The target is a putative nickel-responsive regulator from Pseudomonadota: MSGNGVGDGPNNGNGARTIDSRPVSRISISLPEELLTELDQMVEDRGFQSRSQAINDMLHQFLVEHKRERGDEVMVGIITVYYDNTANGLQKQLADLQYRYIDECISSLHIHLAHNQTMEVVLVQGPARKLQAIADEMVTKRGVIAGKIQLMAAVIPPLHPFSGD

The starting binder is an antibody Fv: VH: EVQLVQSGAEVKKPGSSVKVSCKASGGTFSNYVISWVRQAPGQGLEWMGVIILFIGFINYAQKFQGRVTITADESTSTAYMELSSLRSEDTAVYYCARVRYEGGAITDFEYWGQGTLVTVSS VL: NFMLTQPHSVSESPGKTVTISCTRSSGSISLRNVQWYQQRPGSAPTTVIYDDNKRPSGVPDRFSGSIDSSSNSASLTISGLKTEDEADYYCQSRGNVNNPFVFGGGTKLTVL

Backbone model:
Amino acid sequence: MSGNGVGDGPNNGNGARTIDSRPVSRISISLPEELLTELDQMVEDRGFQSRSQAINDMLHQFLVEHKRERGDEVMVGIITVYYDNTANGLQKQLADLQYRYIDECISSLHIHLAHNQTMEVVLVQGPARKLQAIADEMVTKRGVIAGKIQLMAAVIPPLHPFSGD
Amino acid sequence: EVQLVQSGAEVKKPGSSVKVSCKASGGTFSNYVISWVRQAPGQGLEWMGVIILFIGFINYAQKFQGRVTITADESTSTAYMELSSLRSEDTAVYYCARVRYEGGAITDFEYWGQGTLVTVSS
Amino acid sequence: NFMLTQPHSVSESPGKTVTISCTRSSGSISLRNVQWYQQRPGSAPTTVIYDDNKRPSGVPDRFSGSIDSSSNSASLTISGLKTEDEADYYCQSRGNVNNPFVFGGGTKLTVL
Repeated sequence: MSGNGVGDGPNNGNGARTIDSRPVSRISISLPEELLTELDQMVEDRGFQSRSQAINDMLHQFLVEHKRERGDEVMVGIITVYYDNTANGLQKQLADLQYRYIDECISSLHIHLAHNQTMEVVLVQGPARKLQAIADEMVTKRGVIAGKIQLMAAVIPPLHPFSGD
Repeated sequence: EVQLVQSGAEVKKPGSSVKVSCKASGGTFSNYVISWVRQAPGQGLEWMGVIILFIGFINYAQKFQGRVTITADESTSTAYMELSSLRSEDTAVYYCARVRYEGGAITDFEYWGQGTLVTVSS
Repeated sequence: NFMLTQPHSVSESPGKTVTISCTRSSGSISLRNVQWYQQRPGSAPTTVIYDDNKRPSGVPDRFSGSIDSSSNSASLTISGLKTEDEADYYCQSRGNVNNPFVFGGGTKLTVL
């Protein structure tokens, strides 16, 4: 056994439900009164046994859809590629690729390494699936030895104007 | 001739760590690309991670992220792979391999170590 | 991520030709080089094909590799089968960023 046990126990949510074999957690939420009224009407209309059951079902449906569409969420990222400086035309190919994806490729930084290698860091923003595709296209260029992509669900940090220190 | 000689077989308890060595000879170690691959009994090959020495690049298979550490010591021409929080499912032969880098391309695992059997049992 | 799917086993008689397939589940197989390894029981794998269709020194020319973009697959073809060709065979290609190497599940070749 890998050392992580699943704790199973009965749980009574809102007094109307019992789950025999799986642990549950209790949460408290605050909703505007009009929204709560709409929720209660939907609970009645769709035959849910409780608010908790309805909320659980809605969360499951939303999380399933979120997982399906995860690649479409706009993210900020860093694409890092390592390549041979001496590869004929490669730097131009990478620049032309970034121009083709000008909406996603914001800026790049070139770091010169030993052994005639370059580390190029490209700041990107866009749908995660598209950022992955851009990274894959960069890494598959002949002369690119390695690449990484790091994504976060965040806005690009603001650029600060120079102050008149 | 490139040769990769690995450390000997080990028997480990669950929850412990193992560190397998891979000593290289027959080339310029600082130019090597070294990959680690394991094979559980009766199973296929499973890639674990890579180190590209001449650019200082290390990457791990997602399955092992957080449990595996790959390092190298250029003074002894030796690469290391350490796998922590061992489970019985980690029982396998662990290989190091030098990856071919030619014409700007990484291709096959050209040279393999002899393998190191790690057995995880209580 | 992607997978490389191989048949679990194949068999053929000495002197005949066998082809082992390797189908890539996502991304184009033609954009990443494909390698093939032979593994005999108790031994480390050895390369029989690299960079789609190249043979290392010492590998007989009866081993050949090919790519079929329309089926998104690679193939290892072994002609003039010999009993010593009985082994497990693995295809391998590079992943996208963050997953640089992927092996197929392996094919056991039996030479009857």

The site spans a target helix (Q132 to T140), the following loop (K141 to V144), and strands carrying Y82, D84, L113, Q117 and I145 to I149. Binder residues are marked HC (heavy chain) or LC (light chain) and numbered sequentially along each chain; unmarked residues are the target's. Every structure and outcome here is computed rather than measured. Each candidate is built on and compared with the template, the best design so far.

Q: Which better describes the LC S30D + LC N96Y candidate: a stronger predicted binder than the template, or a weaker one?

A: A stronger one, and it becomes the template. In CDR-L3, LC Y96 keeps the asparagine's contact with D136 and also reaches T140, as does LC L31. The larger ring plausibly covers more helix, though its effect is not isolated. LC position 30 makes no steady contact before or after.

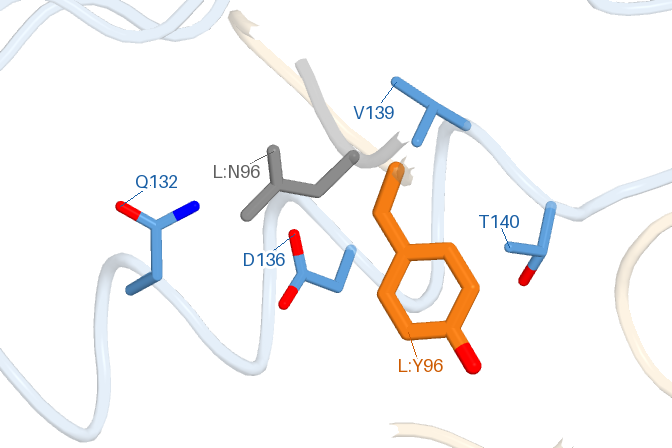
LC N96Y beside Q132, D136, V139 and T140, with the old side chain gray, the new orange and target residues blue. Only one of the repeated predictions is pictured each time, with dashes for its possible hydrogen bonds; some don't hold up in repeat predictions, and the text doesn't count them.

Q: Is predicted binding better after HC A105D + LC L31E, or not?

A: Better, yes, and both carry forward. HC A105 in CDR-H3 only grazes R142, whereas the aspartate hydrogen-bonds to the G143 backbone. LC E31 retains the T140 contact, and its backbone and that of LC D30 bond to R142. Further bonds join HC Y101 to D84 and LC R32 to the V144 backbone. This polar network seems to outweigh lost CDR-H2 contacts with L113, H115 and I145.

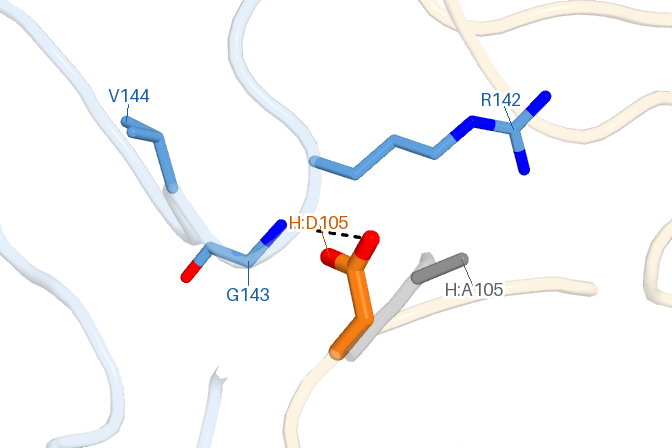
HC A105D beside R142, G143 and V144.

Q: Is the LC D30W + LC R32E candidate predicted to bind more strongly?

A: No, it appears far weaker and is dropped. In the template's CDR-L1, LC D30 bonds to R142, while LC R32 lies against T140 and R142 and bonds to the V139 and V144 backbones. The candidate cannot be placed reliably, but glutamate's inability to donate those bonds is one possible cause.

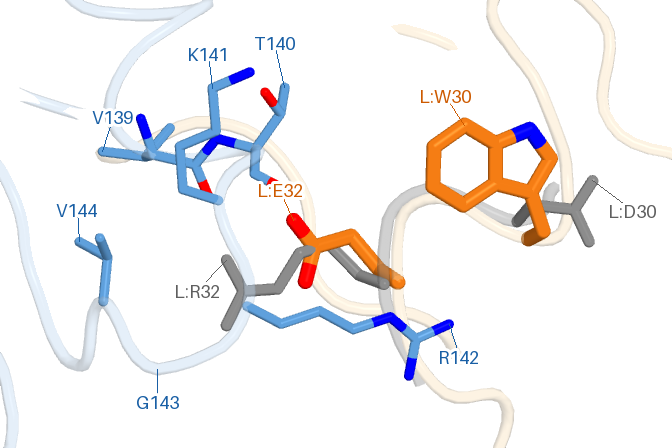
LC D30W + LC R32E laid onto the template's pose, beside V139 to V144.

Q: How is LC E31L + LC Y96T expected to alter the interaction?

A: It is diminished, so the template stays. LC L31 loses the backbone bond to R142 and only skims T140, while LC T96 touches D136 alone. A new salt bridge from LC D51 to R142 apparently cannot offset the thinner coverage of T140.

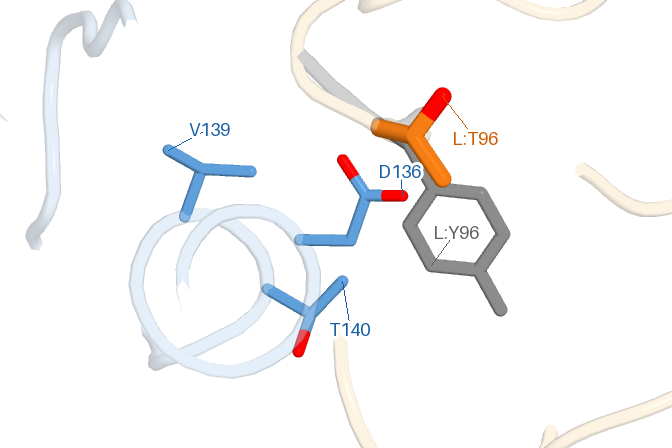
LC Y96T beside D136, V139 and T140.

Q: Is HC Y101P + LC R32L modelled as a stronger binder than the template, or a weaker one?

A: A far weaker one, and it is discarded. Proline loses the tyrosine's hydrogen bonds to D84 and Q117, and leucine loses the arginine's to V139 and V144. LC R94 also releases the I145 backbone. These losses probably outweigh new contacts with H115 and R142.

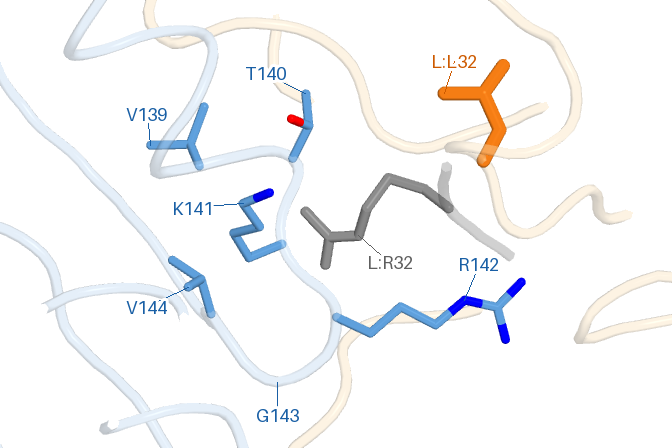
LC R32L beside V139 to V144.

Q: Is computed binding better after HC F57H + LC G95K, or not?

A: It is much worse, and the template stands. HC F57 in CDR-H2 rests against Y82 and A146 to K148, while LC G95 just brushes V139. A smaller, polar ring may pack poorly and lysine may crowd CDR-L3, but no dependable model of the complex is available to check.

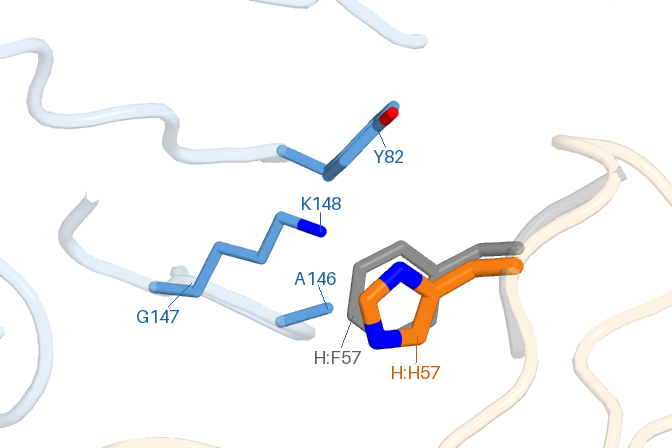
HC F57H beside Y82, A146, G147 and K148.

Q: Is the HC I52V + LC Y96D candidate predicted to bind more strongly?

A: No, it appears to bind far more weakly and is set aside. LC D96 gives up T140 and puts a negative charge near D136, suggesting repulsion. CDR-L1 also loses contacts with T140 and R142. HC position 52 stays at the fringe of I145.

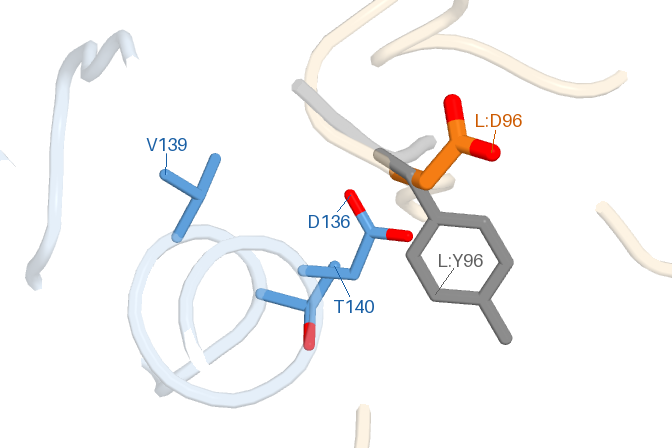
LC Y96D beside D136, V139 and T140.

Q: How does HC I55L + HC I106L alter the modelled interaction?

A: It is enhanced, and this candidate becomes the template. HC L55 in CDR-H2 keeps Y82 but leaves Q117, HC L106 in CDR-H3 keeps I145, and HC D105 loses its packing against G143. Leucine's branching may fit better, but the contacts do not explain the gain.

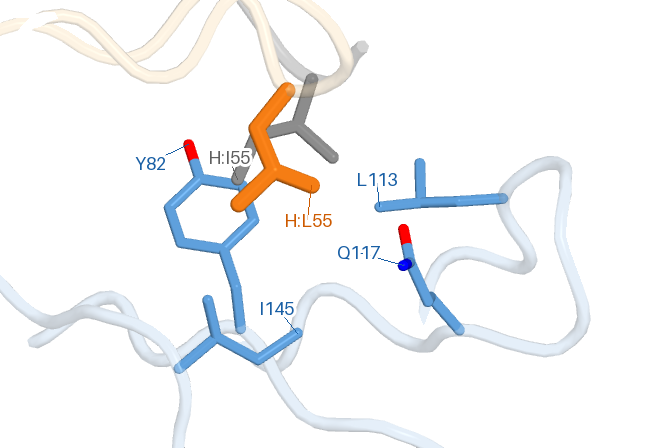
HC I55L beside Y82, L113, Q117 and I145.

Q: Which describes LC E31R + LC R32H: a stronger predicted binder, or a weaker one?

A: A much weaker one, so neither substitution is kept. LC R31 loses the backbone bond to R142 and adds positive charge near a basic loop. LC H32 retains T140 but loses R142 and the V144 bond, perhaps for lack of arginine's reach.

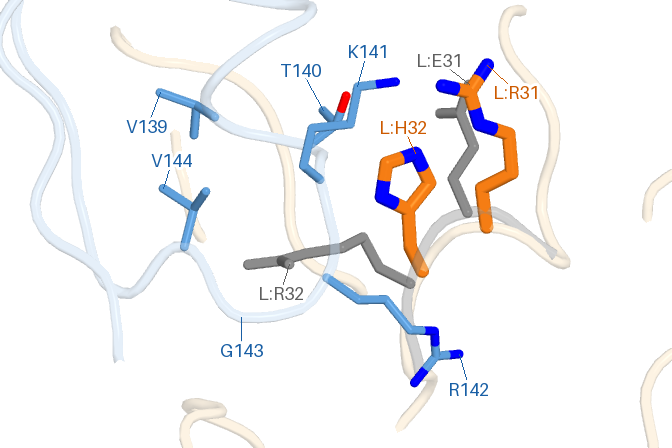
LC E31R + LC R32H beside V139 to V144.

Q: Is binding expected to be better after LC R32W + LC R94I, or not?

A: Not better; it is far worse, and the template remains. No trustworthy arrangement emerges. The arginines hydrogen-bond to the V144 and I145 backbones, a role that these hydrophobic replacements are unlikely to fill.

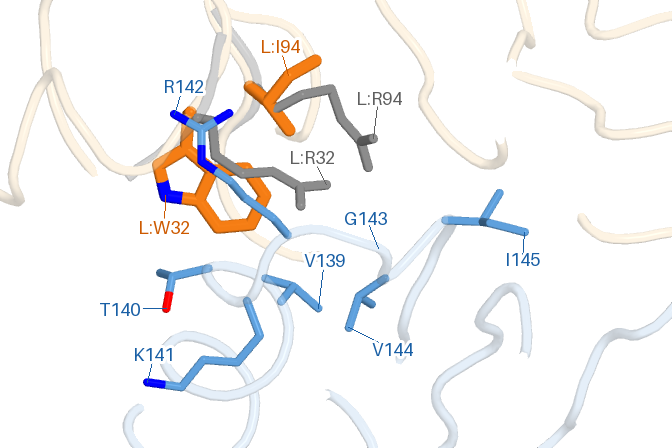
LC R32W + LC R94I laid onto the template's pose, beside V139 to I145.

Q: Is HC I52Y + LC V97N predicted to bind the target more strongly?

A: No, it looks far weaker and is dropped. LC V97 nestles among A135, V139, G147 and K148, with a backbone bond to D136; asparagine keeps only K148. A polar amide probably suits this largely nonpolar patch poorly. HC Y52 makes firmer contact with A146, while LC E31 loses T140.

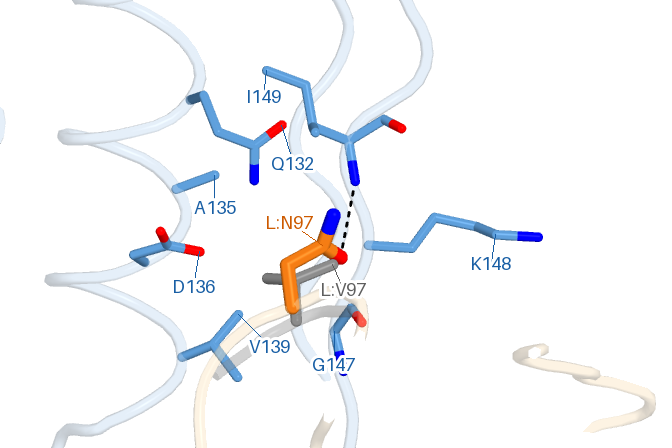
LC V97N beside A135, D136, V139, G147 and K148.

Q: How does HC Y101D + LC R94Y alter the predicted interaction?

A: It is greatly diminished, and the template is retained. With the candidate's placement uncertain, explanations are tentative. Aspartate may repel D84 where tyrosine bonds to D84 and Q117 and touches I145, and LC Y94 may miss the arginine's bond to the I145 backbone.

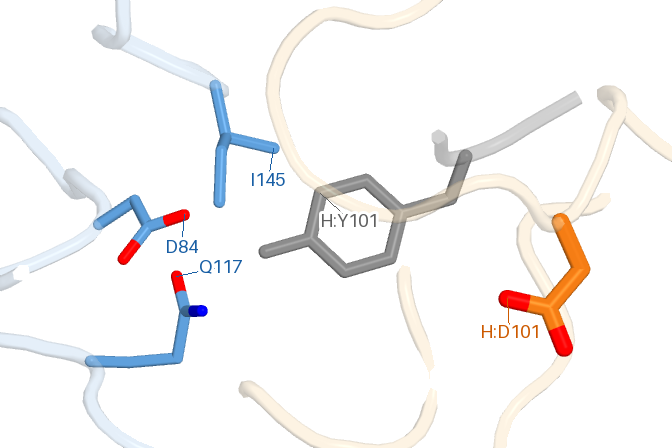
HC Y101D beside D84, Q117 and I145.

Q: Is HC L55M + LC V97T expected to be a stronger binder than the template, or a weaker one?

A: A weaker one, and it is not kept. HC M55 adds I145 to its Y82 contact. LC T97 gains hydrogen bonds to Q132 and D136 but loses G147, and LC R32 leaves T140. The new bonds may not repay the cost of burying a hydroxyl.

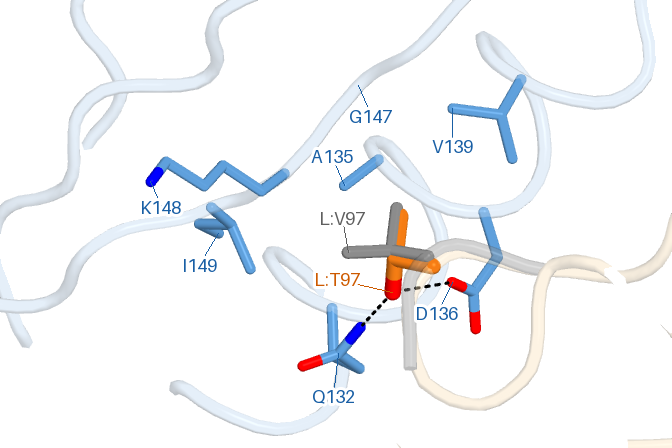
LC V97T beside Q132, A135, D136, V139 and K148.

Q: Is modelled binding better after HC F54H + LC G95L, or not?

A: It is far worse, leaving the template unchanged. HC H54 trades packing against Q117 for a hydrogen bond and adds contact with H115. LC L95 loses glycine's faint touch on V139, and LC E31 loses its bond to R142. Added bulk may displace the light-chain loops.

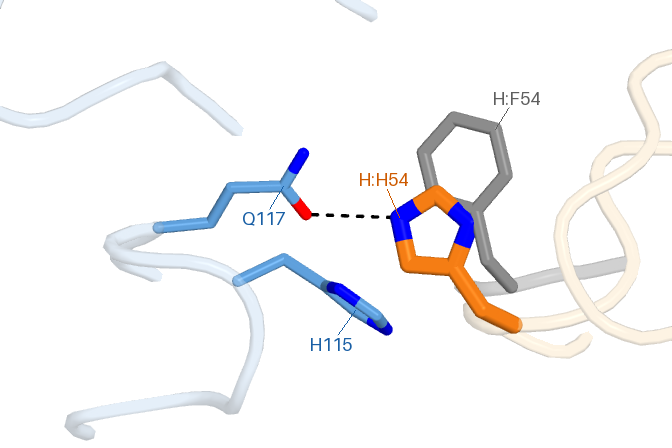
HC F54H beside H115 and Q117.

Q: Is the HC N59L + LC G95W candidate predicted to bind more strongly?

A: No, it appears much weaker and is discarded. HC L59 loses a marginal contact with G147, and LC W95 only grazes V139, I145 and A146. The bonds from HC Y101 to D84 and LC E31 to R142 disappear, suggesting a wider shift.

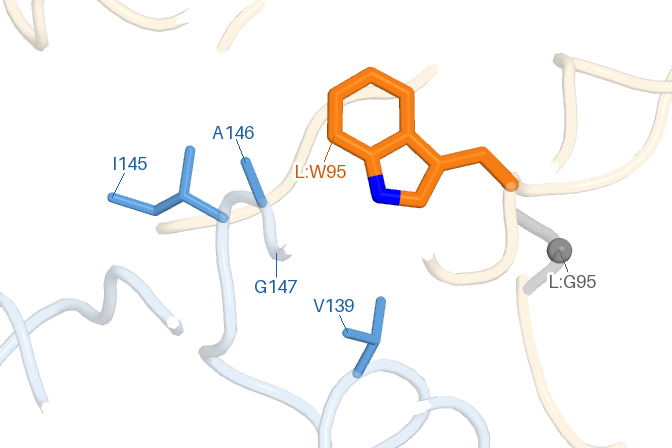
LC G95W beside V139, I145, A146 and G147.

The best design carries HC I55L + HC A105D + HC I106L and LC S30D + LC L31E + LC N96Y. It has a confidently modelled interface and is predicted to bind far better than the start: VH: EVQLVQSGAEVKKPGSSVKVSCKASGGTFSNYVISWVRQAPGQGLEWMGVIILFLGFINYAQKFQGRVTITADESTSTAYMELSSLRSEDTAVYYCARVRYEGGDLTDFEYWGQGTLVTVSS VL: NFMLTQPHSVSESPGKTVTISCTRSSGSIDERNVQWYQQRPGSAPTTVIYDDNKRPSGVPDRFSGSIDSSSNSASLTISGLKTEDEADYYCQSRGYVNNPFVFGGGTKLTVL

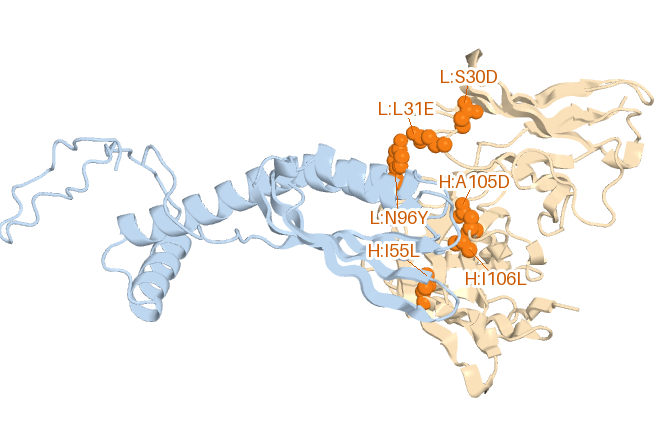
The final complex, with the target pale blue, the binder pale orange and substituted side chains as orange spheres.

The predictions favor hydrogen-bond donors with reach: LC R32 and LC R94 for the V144 and I145 backbones, and HC Y101 for D84 and Q117. Near the basic loop they favor acidic LC D30, LC E31 and HC D105. The helix suits aromatic LC Y96 and small, nonpolar LC V97, while the strands suit hydrophobic HC F54, HC L55, HC F57 and HC L106.

Because substitutions come in pairs, each preference is an inference. Taken together, the predictions argue against replacing either arginine, placing an acid beside D136 or D84, making LC V97 or the CDR-H2 phenylalanines polar, and adding bulk at LC G95.